# Exploring a minibinder interface with TsaE

The target is the bacterial tRNA threonylcarbamoyladenosine biosynthesis protein TsaE: MLLRNEGDTEKLAKRLVKLSKQDNTVICLNGDLGSGKTTFTRYFIRNFFKGIEFKEIPSPTFTLLQVYENDSHTINHYDFYRLKNSSELFELNFGEAVTDDICLIEWSDKFEEILPNDRIEISFQIKSKFSRSVKITLRGKFKNQKY

The starting design is a 73-residue minibinder: MKILIVTTQLIVPADEYDPEEVGEHIDEVIEKYEKQGLLSLYLIIRITYKNNKYIIKITYPRDARTKEERERQ

Modelled complex:
Amino acid sequence: MLLRNEGDTEKLAKRLVKLSKQDNTVICLNGDLGSGKTTFTRYFIRNFFKGIEFKEIPSPTFTLLQVYENDSHTINHYDFYRLKNSSELFELNFGEAVTDDICLIEWSDKFEEILPNDRIEISFQIKSKFSRSVKITLRGKFKNQKY
Amino acid sequence: MKILIVTTQLIVPADEYDPEEVGEHIDEVIEKYEKQGLLSLYLIIRITYKNNKYIIKITYPRDARTKEERERQ
């Protein structure tokens, strides 16, 4: 699938937001630095929460986990880039998060063995300065899902 | 104790919320704790919208053991 610009990245994010509002969803985002993972994440969070609740989100220099929540929903944004050992995730209730909440996981292939079977994988590839290609893999309960 | 939990909190009315200012505050908190020799690589930021307010909690776990405590076995 070709994403010609950030507008196409937002369209993809909106489609996955629609899917995730029906069921708790784990979305795994892989690809090199600057490939579109964080851009997808920002559009997903912005479009998931209707109105202005999280229209603009803070972007500090270093995080493992940013959590966005209101009275009804929780989105966990993990970034495994700097994670040295997956055991630290168990201390942060990762198992409960992937079961109970919506999770966006950047660099998820660093620790593939801890990922839930029921997940959506998006692999981003840089094609040009403005364009990306994506490969979407649906696993477990999502195998027959249309997006 | 091997893990020390460090938590700070900011409460902002929704009509005063500015994500750039919040990001700068988070970076200031990180800098303060880095000067104390704390591990900041595993920063956890929780942003809750409730009752027309944003509640921002900044939490990071760190290894609080001394060299001697790590080697005591």

The site comprises the target's strand from Leu64 to Glu69, its flanking loops, and helical residues Glu88 and Leu92. The binder's second strand pairs with that strand, while its first helix lies against the preceding loop. All structures and outcomes here come from computation, not experiment.

Each variant is compared with the current lead, initially the starting design. Swaps are always in the binder and carry forward only when the variant ranks higher.

## 1. Position 46

What does isoleucine in place of Arg46 do?

Prediction: The variant ranks lower. Both side chains pack against the target's Val67, but only arginine forms a salt bridge with its Glu69. Losing that charge pair probably explains the drop.

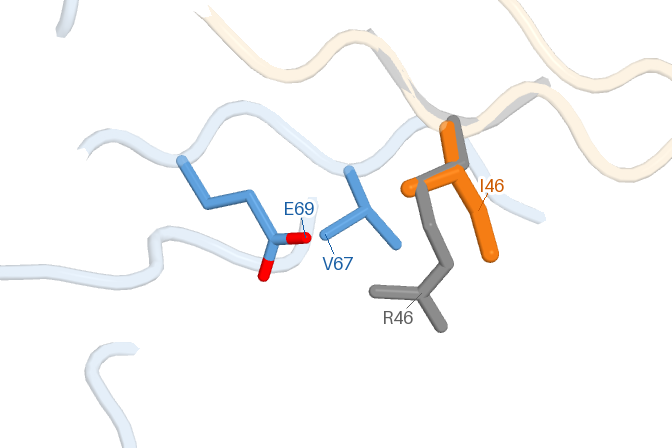
Isoleucine replaces Arg46 near target Val67 and Glu69, with the old side chain gray, the new one orange and target residues blue. Here and below, any dashes link polar atoms that lie close in one sampled model; the text counts only contacts that most of the models share.

## 2. Position 62

How does phenylalanine in place of Arg62 fare?

Prediction: The ranking is about the same. Neither side chain keeps a steady hold on the target, and a new contact between binder Leu41 and target Arg82 brings no evident benefit.

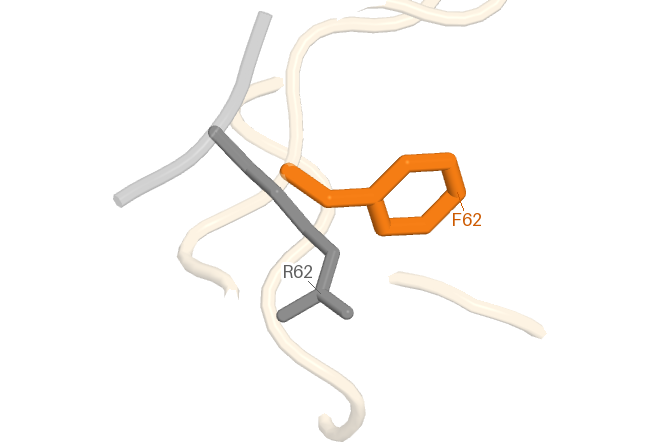
Phenylalanine replaces Arg62, with the old binder overlaid on the new pose and no target residue close enough to draw.

## 3. Positions 42, 46 and 49

What follows from phenylalanine in place of both Tyr42 and Tyr49, with methionine in place of Arg46?

Prediction: The calculation disfavors the combination. Binder Phe42 only grazes target Leu64, and uncharged Met46 loses the salt bridge to target Glu69. Binder Phe49 keeps its backbone hydrogen bond but stops packing against target Glu53 and Phe54. Any of these losses could contribute.

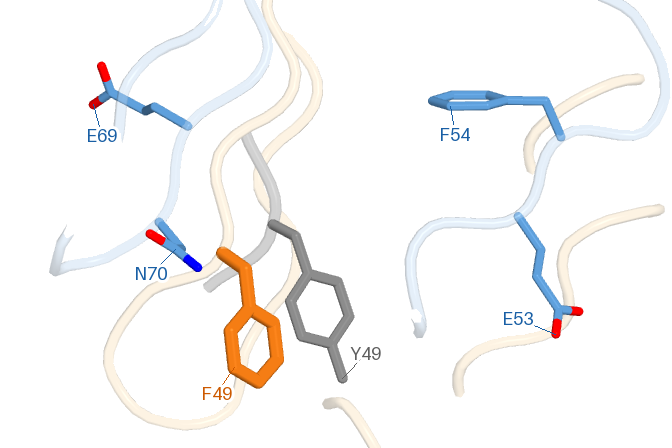
Phenylalanine replaces Tyr49 near target Glu53, Phe54, Glu69 and Asn70.

## 4. Position 27

Does tyrosine in place of Asp27 matter?

Prediction: The ranking hardly moves. A hydrogen bond to the backbone of target Thr61 gives way to ring packing against target Pro60, apparently an even trade.

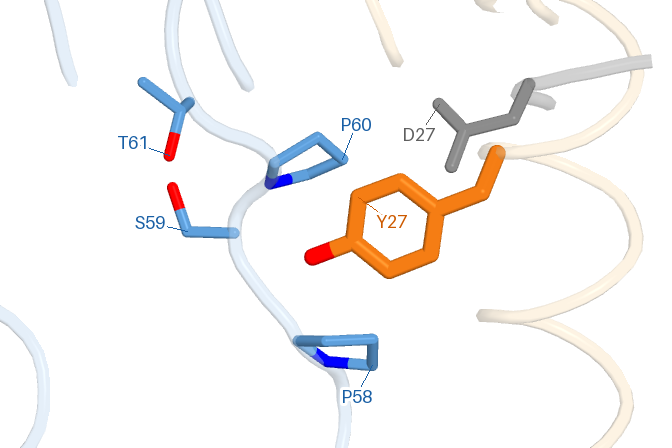
Tyrosine replaces Asp27 beside target Pro58, Ser59, Pro60 and Thr61.

## 5. Position 58

What about valine in place of Ile58, in the third strand?

Prediction: This variant ranks higher and becomes the current lead. Neither residue steadily touches the target, so direct contacts do not explain the gain. The pose shifts: binder Pro19 and Val22 reach target Lys55 and Ile57, and binder Asp27 hydrogen-bonds to target Ser59, while binder Ile45 leaves target Pro60. The smaller side chain may act indirectly, through the binder's own packing.

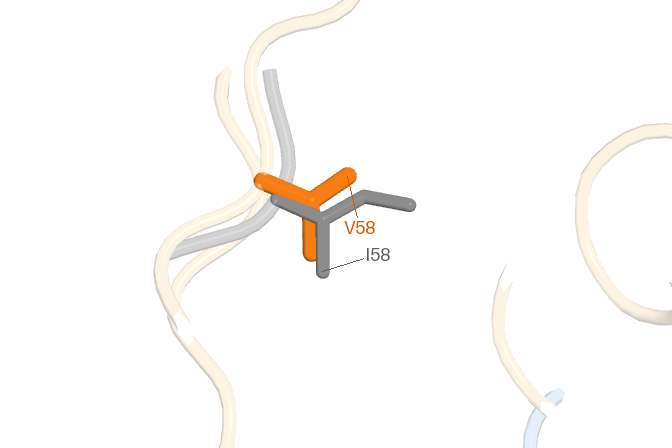
Valine replaces Ile58, with no target residue close enough to draw.

## 6. Positions 30, 44 and 49

What happens with methionine in place of Ile30, valine in place of Ile44 and phenylalanine in place of Tyr49?

Prediction: The variant is roughly level with the current lead. Each residue keeps its target partners: Met30 meets Thr61, Val44 meets Leu65 and Leu92, and Phe49 meets Ile52 and Phe54. Similar nonpolar surfaces seem to serve here.

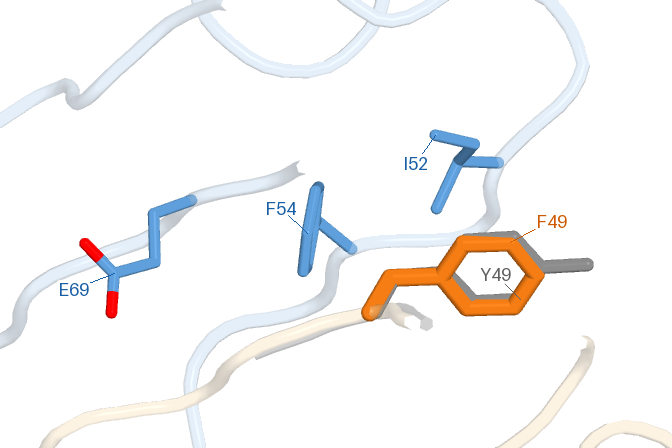
Phenylalanine replaces Tyr49 near target Ile52, Phe54 and Glu69.

## 7. Position 43

How does the interface respond to lysine in place of Leu43?

Prediction: The swap is computed to be strongly unfavorable. Leucine packs against target Thr61 and Thr63, and its backbone hydrogen-bonds to target Phe62 and Leu64. Lysine keeps none of this, and the pose shifts. A charge is probably hard to accommodate where the chains pair so closely.

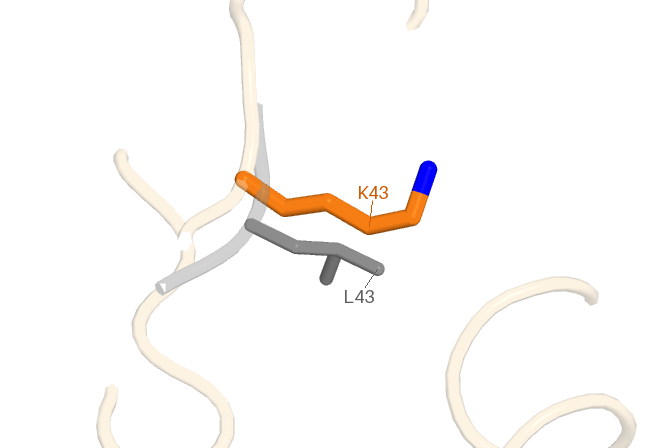
Lysine replaces Leu43, with the old binder overlaid on the new pose and no target residue close enough to draw.

## 8. Position 42

What is the effect of serine in place of Tyr42?

Prediction: The variant ranks lower. Serine still touches target Phe62 and Leu64, and replaces packing against target Glu88 with a hydrogen bond. That bond seems a poor substitute for the broad surface of a ring.

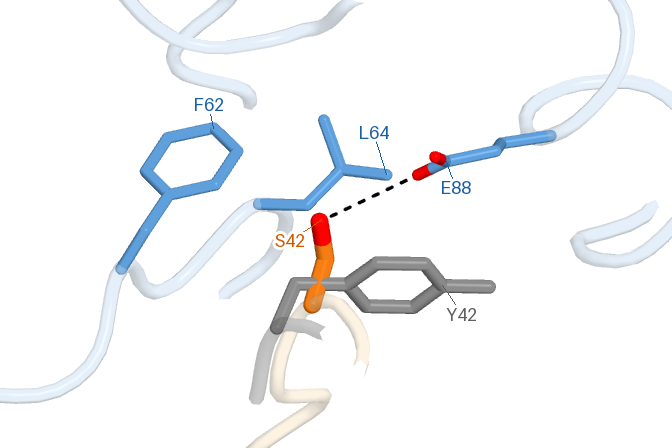
Serine replaces Tyr42 near target Phe62, Leu64 and Glu88.

## 9. Position 44

Where does lysine in place of Ile44 leave the design?

Prediction: It is disfavored by the calculation. Isoleucine packs against both Leu65 and Leu92 of the target, whereas lysine reaches only Leu65, and the pose shifts. This leucine patch likely prefers a nonpolar partner.

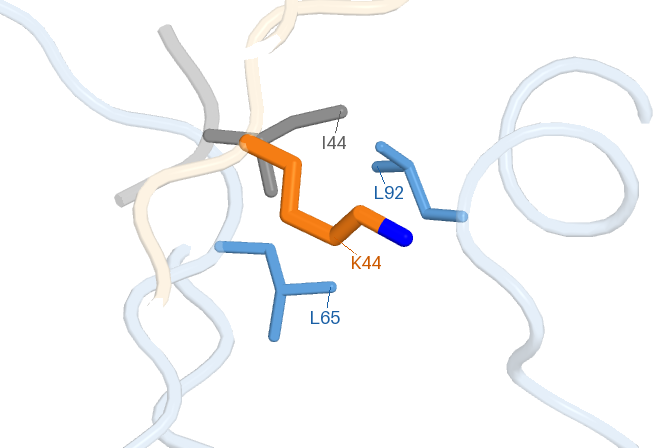
Lysine replaces Ile44 near target Leu65 and Leu92.

## 10. Positions 30, 46 and 49

What comes of leucine in place of Ile30, asparagine in place of Arg46 and lysine in place of Tyr49?

Prediction: The variant ranks far lower. The binder adopts a different pose in which none of these positions steadily contacts the target. The salt bridge to target Glu69 and the ring packing on target Ile52 and Phe54 vanish together, so no single swap can be blamed.

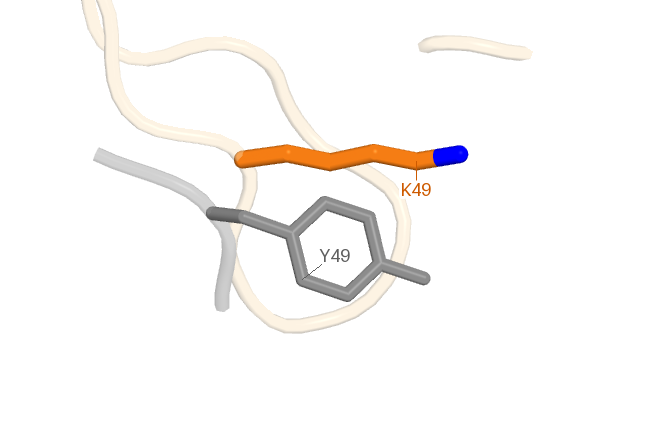
Lysine replaces Tyr49, with the old binder overlaid on the new pose and no target residue close enough to draw.

## 11. Positions 38, 54 and 58

Do alanine in place of Leu38, phenylalanine in place of Tyr54 and threonine in place of Val58 alter the ranking?

Prediction: There is little change. Binder positions 38 and 58 have no steady target contact before or after. The binder's new Phe54 loses its contact with target Glu53, including the hydroxyl's hydrogen bond, but still packs on target Ile52 and Phe54. The ring seems to matter more than the hydroxyl.

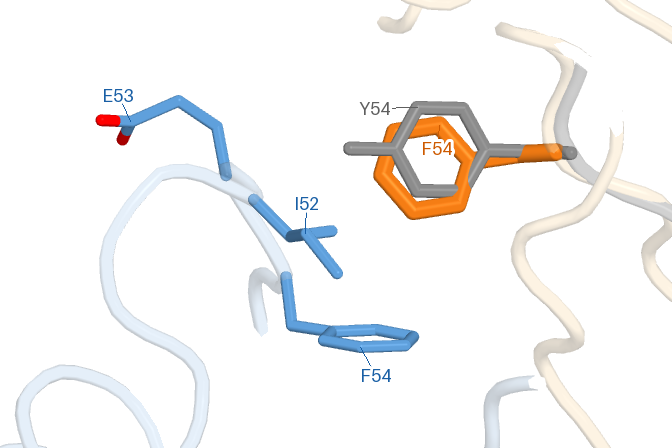
Phenylalanine replaces binder Tyr54 near target Ile52, Glu53 and Phe54.

## 12. Positions 40, 54 and 61

How do methionine in place of Ser40, phenylalanine in place of Tyr54 and tyrosine in place of Pro61 fare together?

Prediction: The calculation favors this variant, which becomes the current lead. Binder Ser40 only brushes target Thr61, whereas methionine packs against target Phe62. Binder Tyr61 reaches target Leu92, which proline does not. Binder Phe54 keeps its packing but gives up the hydrogen bond. Covering more nonpolar surface plausibly helps, though other contacts also rearrange and no swap is tested alone.

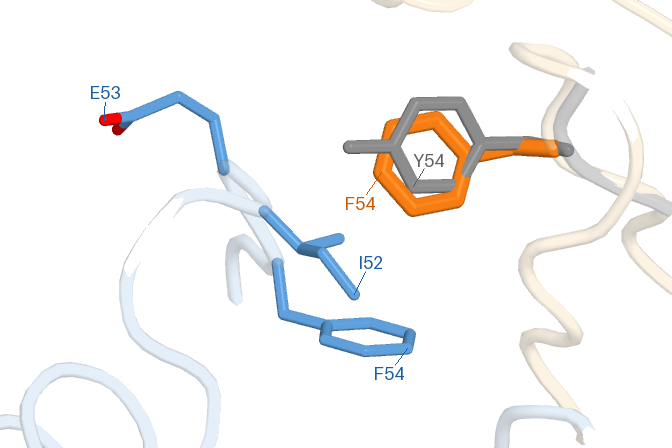
Phenylalanine replaces binder Tyr54 beside target Ile52, Glu53 and Phe54.

## 13. Position 20

What does leucine in place of Glu20 bring?

Prediction: The ranking is essentially unchanged. Leucine packs against target Pro58, which glutamate only skims, but an added contact need not mean a better design.

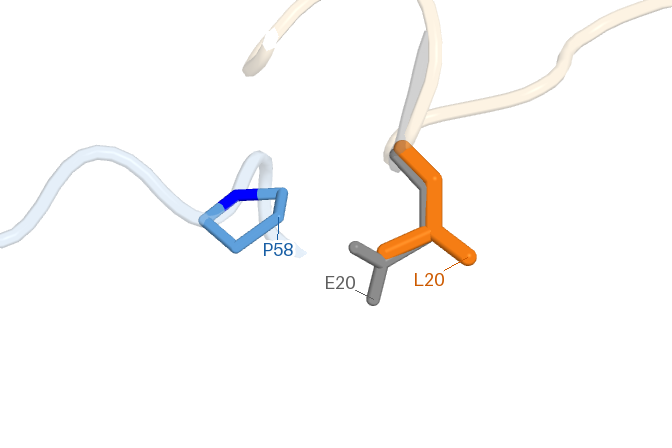
Leucine replaces Glu20 near target Pro58.

## 14. Positions 17, 43 and 54

What results from threonine in place of Tyr17, phenylalanine in place of Leu43 and methionine in place of Phe54?

Prediction: The set is computed to be highly unfavorable. Binder Thr17 loses tyrosine's hydrogen bond to the backbone of target Lys55 and most of its packing. Binder Met54 no longer covers target Ile52, Glu53 and Phe54. Binder Phe43 retains the strand pairing and adds target Pro60, so the lost rings are the likelier cause, although the swaps are not separated.

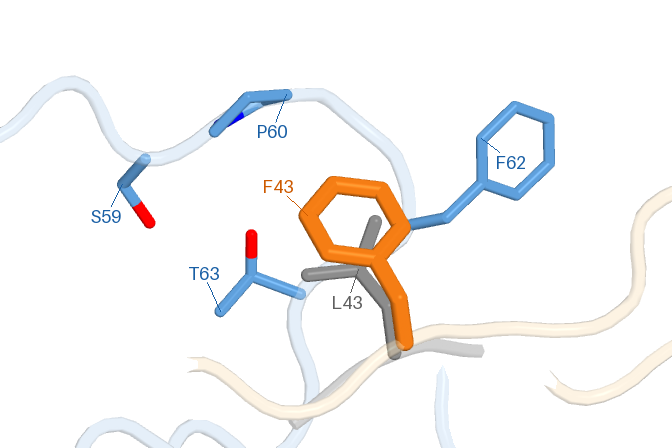
Phenylalanine replaces Leu43 near target Ser59, Pro60, Phe62 and Thr63.

## 15. Positions 20, 22 and 42

And aspartate in place of Glu20, serine in place of Val22 and proline in place of Tyr42?

Prediction: This variant ranks lower. Binder Asp20 still skims target Pro58, and Ser22 still meets target Ile57. Binder Pro42 keeps target Leu64 but loses Glu88 and Leu92. Proline also suits strands poorly, making it a plausible, though unproven, cause.

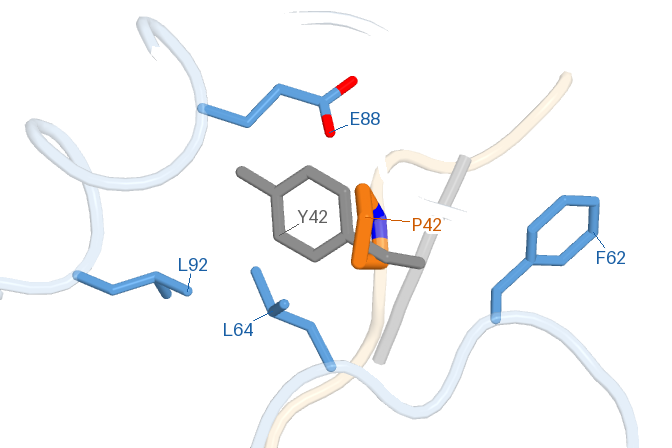
Proline replaces Tyr42 near target Phe62, Leu64, Glu88 and Leu92.

## 16. Positions 43, 47 and 56

What happens with alanine in place of both Leu43 and Ile47, and tyrosine in place of Ile56?

Prediction: The calculation strongly disfavors the variant. Both alanines keep their backbone hydrogen bonds, but Ala43 loses packing on target Phe62 and Thr63, and Ala47 on target Ile57 and Tyr68. Binder Tyr56 gains packing on target Ile57. The combined result suggests that strand pairing needs side-chain packing to support it.

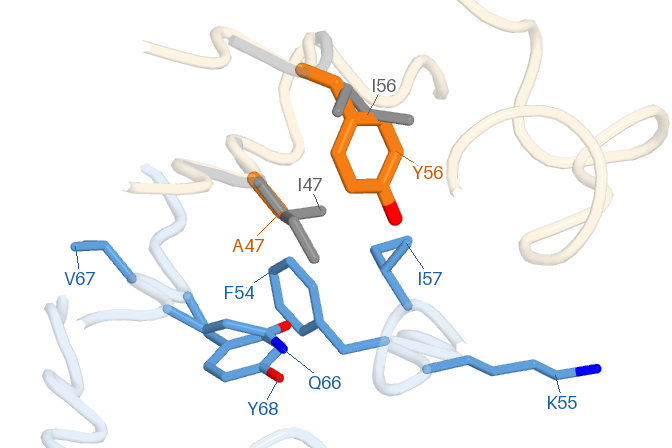
Alanine replaces Ile47 and tyrosine replaces Ile56 near target Phe54, Lys55, Ile57, Gln66, Val67 and Tyr68.

## What this target wants

The best design overall is variant 12: MKILIVTTQLIVPADEYDPEEVGEHIDEVIEKYEKQGLLMLYLIIRITYKNNKFIIKVTYYRDARTKEERERQ

It carries Met40, Phe54, Val58 and Tyr61, ranks far above the start, and has a confidently predicted interface.

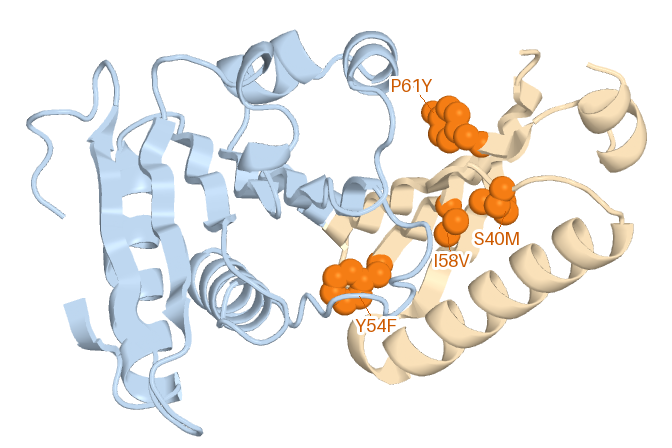
The final complex shows the target in pale blue and the binder in pale orange, with side chains that differ from the start as orange spheres.

The predictions favor a binder strand that pairs with the target from Phe62 to Glu69, supported by sizeable nonpolar side chains at binder positions 43, 44, 45 and 47. They also favor Arg46 opposite target Glu69 and Tyr42 across target Leu64, Glu88 and Leu92.

Around that strand, evidence from combined swaps points to rings at binder positions 17, 49 and 54 against the target's Ile52 to Ile57 loop, and to Met40 and Tyr61 covering target Phe62 and Leu92. Valine at binder position 58 is favored over isoleucine, apparently indirectly.

The calculations argue against lysine at binder positions 43 or 44, losing the charge at 46, shrinking the side chain at 42, and trimming 43 and 47 to alanine.